User: The target is a DUF4242 domain-containing protein from Rhodobacterales.

Target sequence: MSLQLLCRLDTTDPAALRAALSDDAEDQRNAGLSLLQLWTEDGANTLWCLFEANDRAKAEAWLQRAAADTHGRRAGVTGSQAHFLRTA

Starting nanobody, numbered sequentially along the chain: EVQLVESGGGLVQPGGSLRLSCAASGFTIGDYTMSWVRQAPGKGLEWVSYISRGSGTTNYADSVKGRFTISRDNSKNTLYLQMNSLRAEDTASYYCARFAEGGFHFDVWGQGTLVTVSS

Here is the predicted structure of the unmutated complex.
Amino acid sequence: MSLQLLCRLDTTDPAALRAALSDDAEDQRNAGLSLLQLWTEDGANTLWCLFEANDRAKAEAWLQRAAADTHGRRAGVTGSQAHFLRTA
Amino acid sequence: EVQLVESGGGLVQPGGSLRLSCAASGFTIGDYTMSWVRQAPGKGLEWVSYISRGSGTTNYADSVKGRFTISRDNSKNTLYLQMNSLRAEDTASYYCARFAEGGFHFDVWGQGTLVTVSS
């Protein structure tokens, strides 16, 4: 039974945010996160990313680190959402 | 007015202990995941610990696990960080922060309290 994490990131600079997410790959892997899909929202400066999450606690800590480490320094993030999901 | 105010920082020798406090006003602290985040001189922000809303599940960065304990007292609307076995690398400004509900950003920050660990 796989846990997934769906994130929404609003940004003033979608290209810079995509680059920042790519640069974060090692930290994602260490948090047990595997990026399954990355979307840009049509007509909006918003990225959606879907991760498989192998460890709920490590994923929650990653969200904290992302909030602390990359806000203000990465990609003009103006808003965010995070949802832990399981297949219905 | 929503506010977080940290206190308890100071100079301490390696191996020592300090307890930080964070007084919240304008909201109920137990309704939000609350975090400690630190910034060493000349460095970026580093997440330290959180305590979850409601249930009070705690989590810690690997660098502090086993030495630091986060807690809260809902009757005093106050968050705490007990720091034991302090090391030079724990030297930083420590910030209390409210984790935004439904997102992954901090929407309220304190002004920070400085902890210096030095011989």

Expert: Every structure and every effect on binding here is a computer model's prediction, not a measurement.

User: What happens on swapping the binder's tyrosine 50 to phenylalanine, glycine 103 to methionine and phenylalanine 106 to glutamate?

Expert: Predicted affinity falls steeply. Originally, Tyr50 in CDR2 hydrogen-bonds to target Glu60, while in CDR3, Gly103 skims a target strand and Phe106 rests on the target helix at Gln64, Ala67 and Ala68. The variant cannot be placed reliably. A charge facing those alanines may be costly, but no swap is isolated.

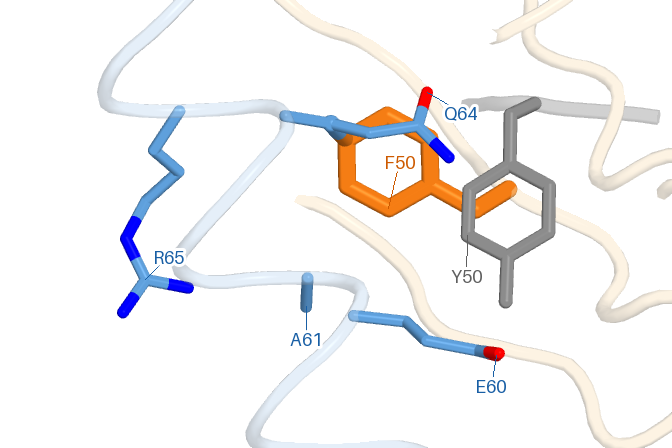
Tyrosine 50 to phenylalanine, old side chain gray and new orange, with target Glu60, Ala61, Gln64 and Arg65 in blue. Each close-up shows one of several predicted models, with close polar atoms joined by dashes; the text goes by what most predictions agree on, which may be fewer bonds.

User: And glycine 103 to leucine alone?

Expert: It comes out behind the incumbent, still the starting design, in the prediction. Where glycine only grazes the strand, leucine lies against target Gln81 and makes a backbone hydrogen bond to target Ser80. However, binder His105 loses its bond to Ser80, and binder Phe99 and Phe104 lose target Leu63 and Cys7 respectively, suggesting that the bulk shifts the loop.

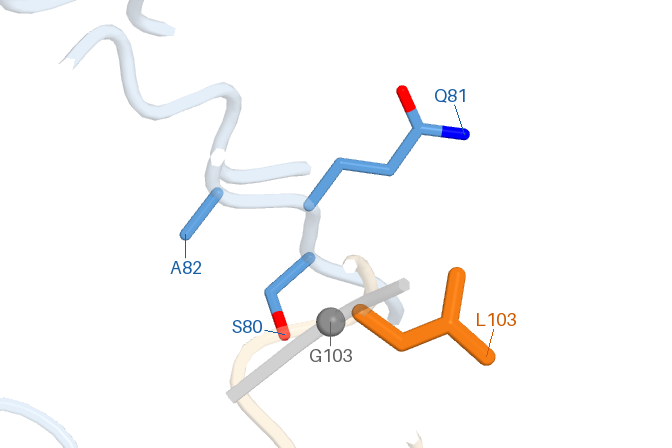
Glycine 103 to leucine beside target Ser80, Gln81 and Ala82.

User: What about glycine 103 to leucine with histidine 105 to asparagine?

Expert: This is expected to be a much weaker binder. The incumbent's His105 hydrogen-bonds to target Ser80. Asparagine is also polar, though shorter, but the model finds no dependable binding arrangement to show what either new residue does.

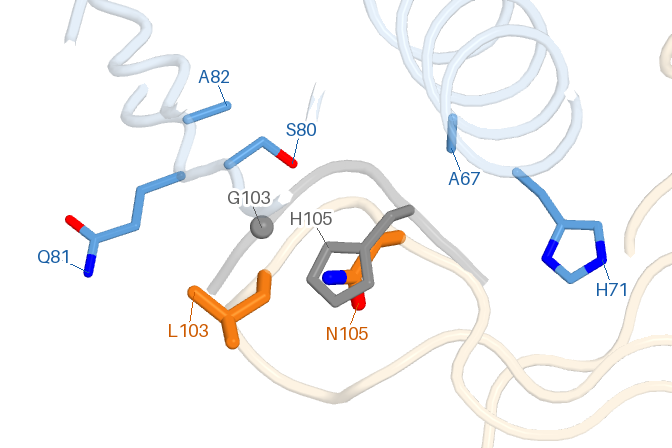
Histidine 105 to asparagine and glycine 103 to leucine, near target Ala67, His71 and Ser80.

User: How do asparagine 59 to methionine and phenylalanine 106 to tyrosine fare?

Expert: They come out far behind in the prediction, with the docking uncertain. Methionine's side chain cannot replace the hydrogen bond from CDR2's Asn59 to the backbone of target Ala57, and tyrosine brings a hydroxyl toward the target's nonpolar Ala67 and Ala68. Either could be responsible.

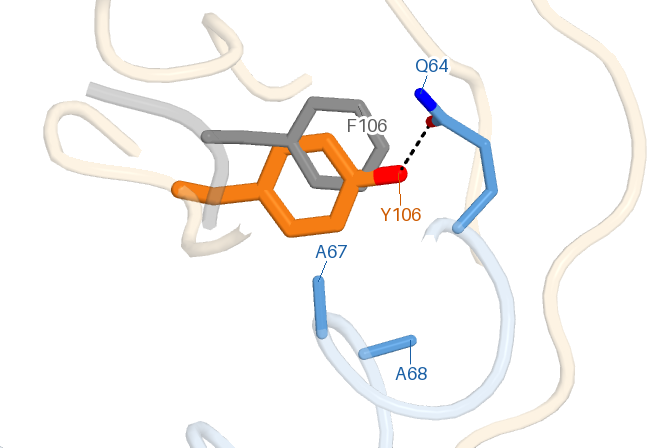
Phenylalanine 106 to tyrosine with target Gln64, Ala67 and Ala68.

User: Suppose tyrosine 50 goes to phenylalanine and glycine 103 to leucine?

Expert: Predicted affinity falls. Phe50 keeps a ring against target Glu60 and Gln64 and adds Ala61, but lacks the hydroxyl that bonds to Glu60. Binder Glu101 also ends up near that like charge. Leu103 again gains a backbone bond to target Ser80 as His105 loses its own. Since leucine already trails alone, phenylalanine's share is unclear.

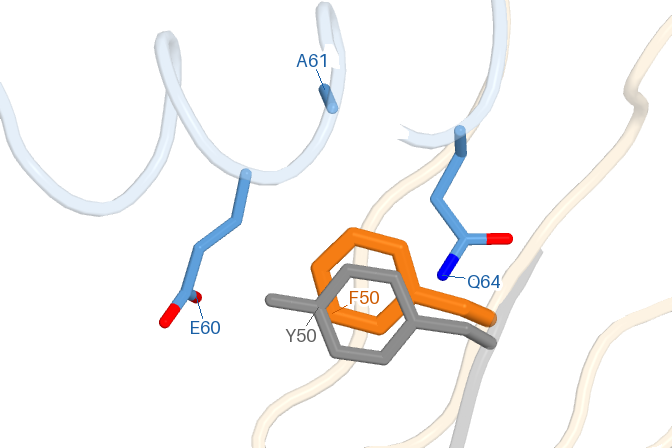
Tyrosine 50 to phenylalanine with target Glu60, Ala61 and Gln64.

User: What does tyrosine 50 to aspartate do?

Expert: The variant is expected to be a far weaker binder, and its placement is unresolved. A ring lying against target Glu60 and Gln64 gives way to a short acid, which probably sacrifices packing and repels Glu60.

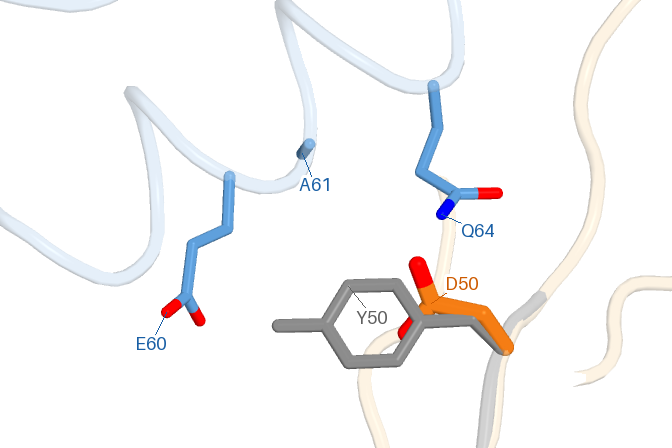
Tyrosine 50 to aspartate, overlaid on the incumbent's pose, with target Glu60, Ala61 and Gln64.

User: And serine 55 to aspartate?

Expert: It comes out behind in the prediction. Neither residue at this CDR2 position touches the target consistently, and binder His105 gains a backbone hydrogen bond to target Ser80, so the contacts do not explain the decline.

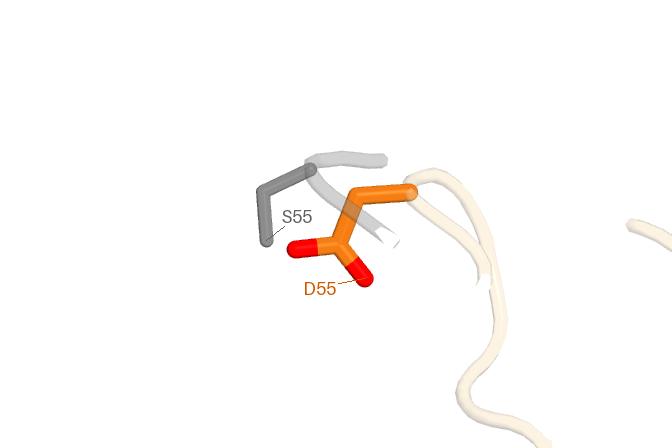
Serine 55 to aspartate, with no target residue close enough to draw.

User: How about serine 35 to lysine plus tyrosine 50 to phenylalanine?

Expert: Predicted affinity falls sharply, and no trustworthy complex emerges. Ser35 in CDR1 normally hydrogen-bonds to target Gln64, and Tyr50 to target Glu60. Both hydroxyls disappear, and the long lysine may not fit serine's space.

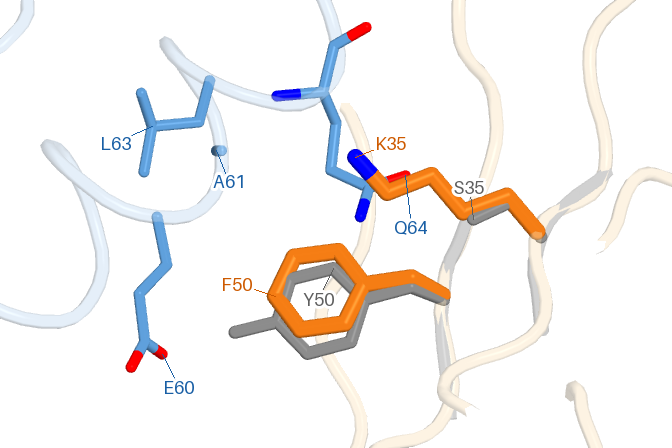
Serine 35 to lysine and tyrosine 50 to phenylalanine, overlaid on the incumbent's pose, near target Glu60 and Gln64.

User: What follows from phenylalanine 104 to glutamate?

Expert: A weaker binder is expected. Phe104 occupies a largely nonpolar pocket between the target's strands and helix, including Cys7, Leu9, Leu63, Ala66 and Ala82. Glutamate still reaches in and keeps the backbone bond to target Ser80, but burying its charge is probably costly. Binder Tyr50 and Asn59 also lose their hydrogen bonds.

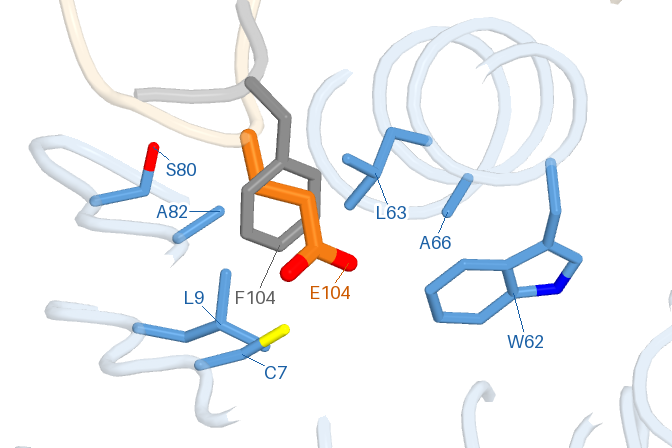
Phenylalanine 104 to glutamate among target Cys7, Leu9, Trp62 and Leu63.

User: And histidine 105 to arginine?

Expert: Predicted affinity is about level, so the incumbent stays. Histidine's hydrogen bond to target Ser80 is gone, and arginine merely brushes Ser80 and Ala67, suggesting that this bond is dispensable.

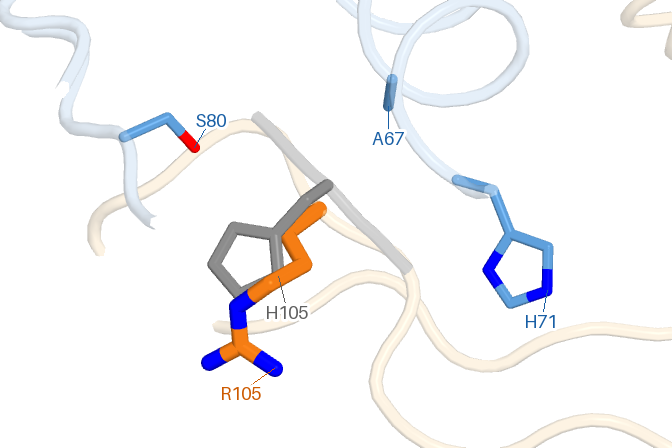
Histidine 105 to arginine near target Ala67, His71 and Ser80.

User: What about glutamate 101 to valine with phenylalanine 104 to tryptophan?

Expert: This variant comes out ahead in the prediction and becomes the incumbent. Trp104 keeps target Cys7, Leu9, Leu63 and Ala66, reaches Leu21, Trp62, Ala67 and His71, and hydrogen-bonds to the backbone of Leu63, which phenylalanine's ring cannot do. Neither residue at binder position 101 makes a lasting contact, and Tyr50 lets go of target Glu60. A better-filled pocket is plausible, but removing the acid may also help.

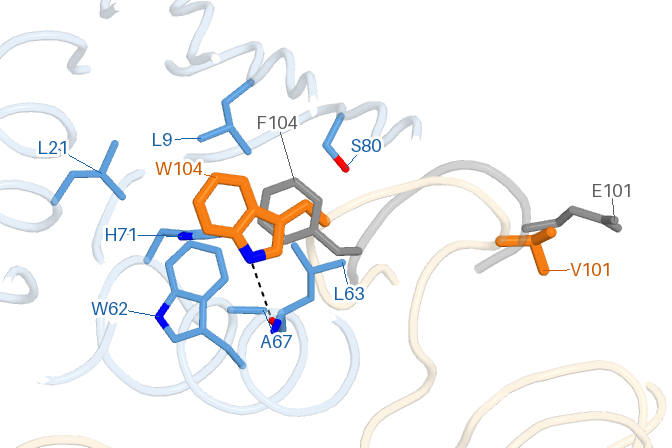
Phenylalanine 104 to tryptophan and glutamate 101 to valine, with target Leu9, Leu21, Trp62 and Leu63.

User: From there, how do tyrosine 50 to valine, glycine 102 to tyrosine and phenylalanine 106 to valine fare?

Expert: They come out far behind in the prediction, without a credible docked structure. The incumbent's Tyr50 covers target Ala61 and Gln64, Phe106 covers Ala67 and Ala68, and Gly102 pairs backbones with target Ala82. Smaller valines could uncover the helix, while tyrosine could strain the loop.

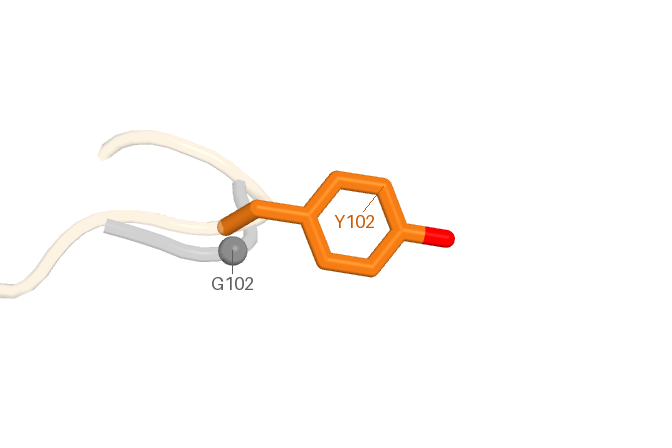
Glycine 102 to tyrosine, with no target residue near enough to show.

User: And methionine 34 to isoleucine?

Expert: Predicted affinity rises, and Ile34 joins Val101 and Trp104 in the incumbent. Neither side chain at this CDR1 position steadily meets the target, so contacts offer no explanation. An effect on the nanobody's internal packing is possible.

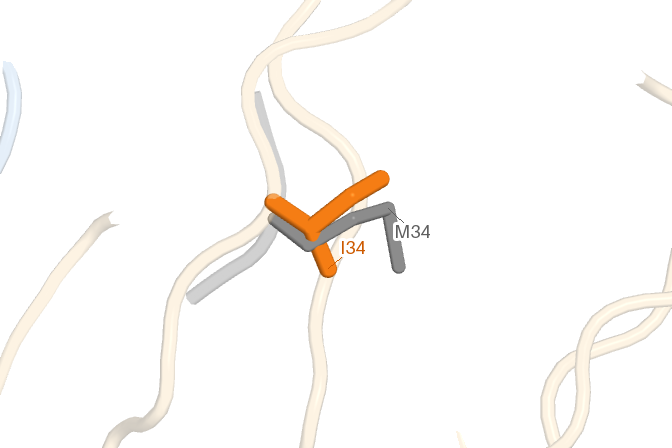
Methionine 34 to isoleucine, with no target residue in drawing range.

User: What do threonine 33 to serine and phenylalanine 106 to tryptophan do?

Expert: The pair is expected to make a much weaker binder. Position 33 in CDR1 only grazes target Gln64 either way. Trp106 keeps phenylalanine's helix contacts and adds a hydrogen bond to Gln64. Binder Tyr50 regains target Glu60, but framework Val37 loses target Ala68, and framework Leu45 loses target His71 and Gly72. This variant alone cannot assign blame.

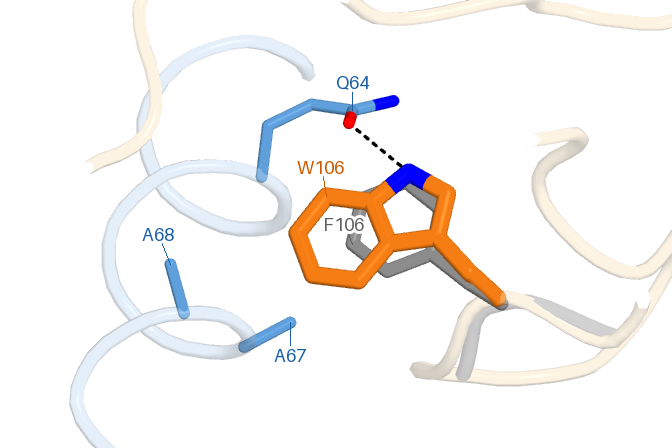
Phenylalanine 106 to tryptophan, the old binder overlaid on the new pose, with target Gln64, Ala67 and Ala68.

User: And threonine 33 to serine by itself?

Expert: Predicted affinity again falls steeply, so this swap could account for the previous result. The glancing contact with target Gln64 persists, and binder Trp104 loses target Cys49, hardly explaining so large a drop. Threonine's methyl group may support the surrounding loops.

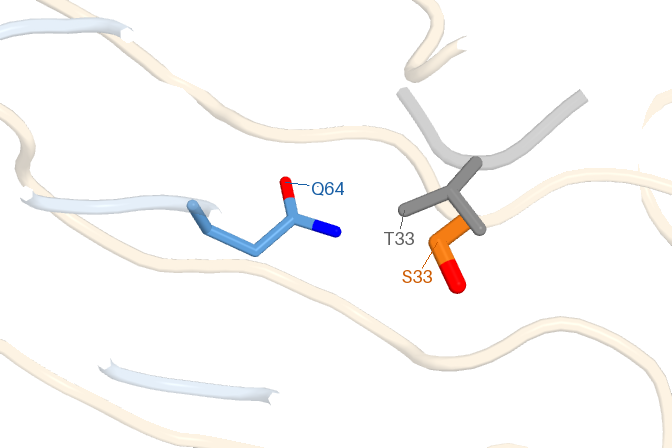
Threonine 33 to serine beside target Gln64.

User: How does phenylalanine 99 to tryptophan compare?

Expert: It comes out behind in the prediction. The larger CDR3 ring retains target Leu63 and Gln64 and adds Ala67, but binder Trp104 loses target Leu21 and Cys49. Extra bulk here may nudge Trp104 from its seat, outweighing the new contacts.

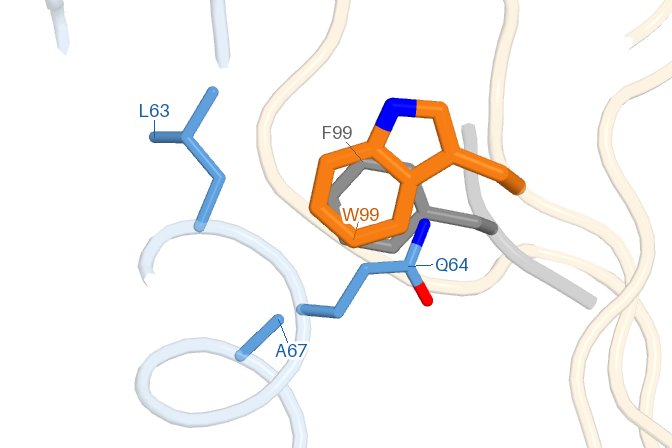
Phenylalanine 99 to tryptophan with target Leu63, Gln64 and Ala67.

User: What about glycine 102 to methionine?

Expert: A far weaker binder is expected. The backbone hydrogen bond with target Ala82 survives, leaving the loss unexplained by contacts. The loop may need a backbone shape that glycine adopts most easily, which would also fit the earlier tyrosine variant.

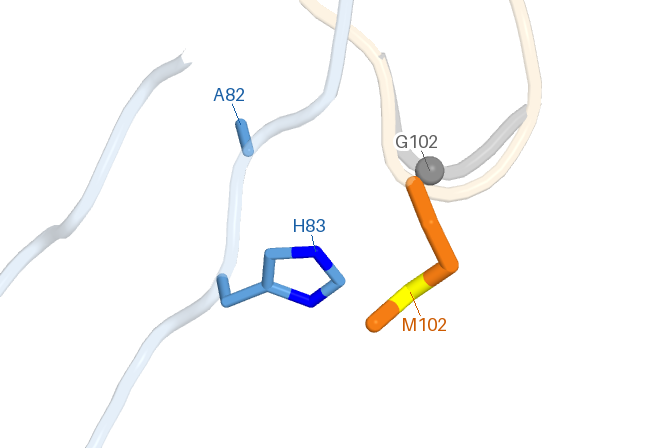
Glycine 102 to methionine beside target Ala82 and His83.

User: Suppose alanine 100 goes to glutamate, glycine 103 to leucine and phenylalanine 106 to tryptophan?

Expert: Predicted affinity rises, and all three swaps enter the incumbent. Glu100, like alanine, has no consistent target partner. Leu103 adds a backbone bond to target Ser80, and Trp106 lays a broader ring over the same target Gln64, Ala67 and Ala68. Binder Tyr50 now bonds to the backbone of target Ala57, while some framework contacts disappear. Leucine trails alone in the starting design, so context may matter, and no single swap earns the credit.

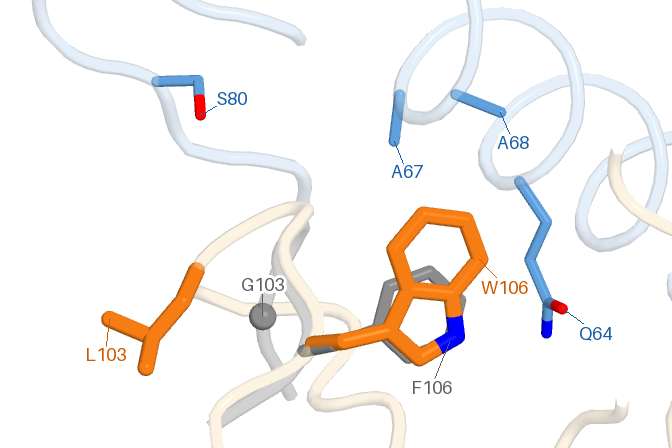
Phenylalanine 106 to tryptophan and glycine 103 to leucine, the old binder overlaid on the new pose, with target Gln64, Ala67, Ala68 and Ser80.

User: And phenylalanine 99 to isoleucine, valine 101 to isoleucine and tryptophan 104 to leucine?

Expert: The variant comes out far behind in the prediction, with no settled position on the target. In the incumbent, Phe99 meets target Leu63 and Gln64, Val101 now touches target Glu60, Ala82 and Phe84, and Trp104 fills the pocket. Removing both rings probably leaves gaps, and leucine cannot supply tryptophan's side-chain hydrogen bond.

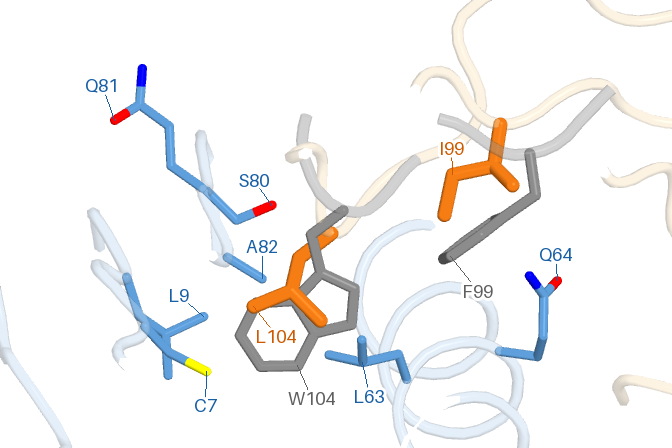
Tryptophan 104 to leucine and phenylalanine 99 to isoleucine, with target Cys7, Leu9, Leu63 and Gln64.

User: Which design leads overall, and what does this target want?

Expert: The incumbent carrying Ile34, Glu100, Val101, Leu103, Trp104 and Trp106 comes out far ahead of the start in the prediction, with a confidently modelled interface.

Its sequence: EVQLVESGGGLVQPGGSLRLSCAASGFTIGDYTISWVRQAPGKGLEWVSYISRGSGTTNYADSVKGRFTISRDNSKNTLYLQMNSLRAEDTASYYCARFEVGLWHWDVWGQGTLVTVSS

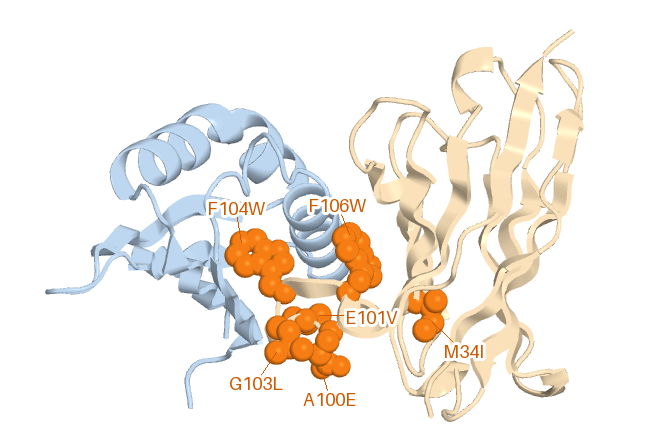
The whole final complex, target pale blue and binder pale orange, with side chains that differ from the start as orange spheres.

The predictions favor a large aromatic at binder position 104, where tryptophan fills the pocket around target Cys7, Leu9, Trp62 and Leu63 and donates a hydrogen bond. They favor aromatic cover of the target helix from binder Trp47, Tyr50, Phe99 and Trp106, with Ser35 and Trp47 hydrogen-bonding to target Gln64, and Tyr50 and Asn59 to target Ala57. The backbone of binder residues 102 to 104 holds the target strand at Ser80 and Ala82, with nonpolar Val101 alongside. Binder Thr33 and Ile34 are preferred despite little or no target contact.

They disfavor acids at binder positions 50, 55 and 104, bulky replacements for Gly102, and tryptophan at 99. Glutamate, tyrosine and valine at 106 are suspect, though each appears only alongside other swaps. Leu103 and Trp106 are supported only together with Glu100, in a binder already carrying Ile34, Val101 and Trp104.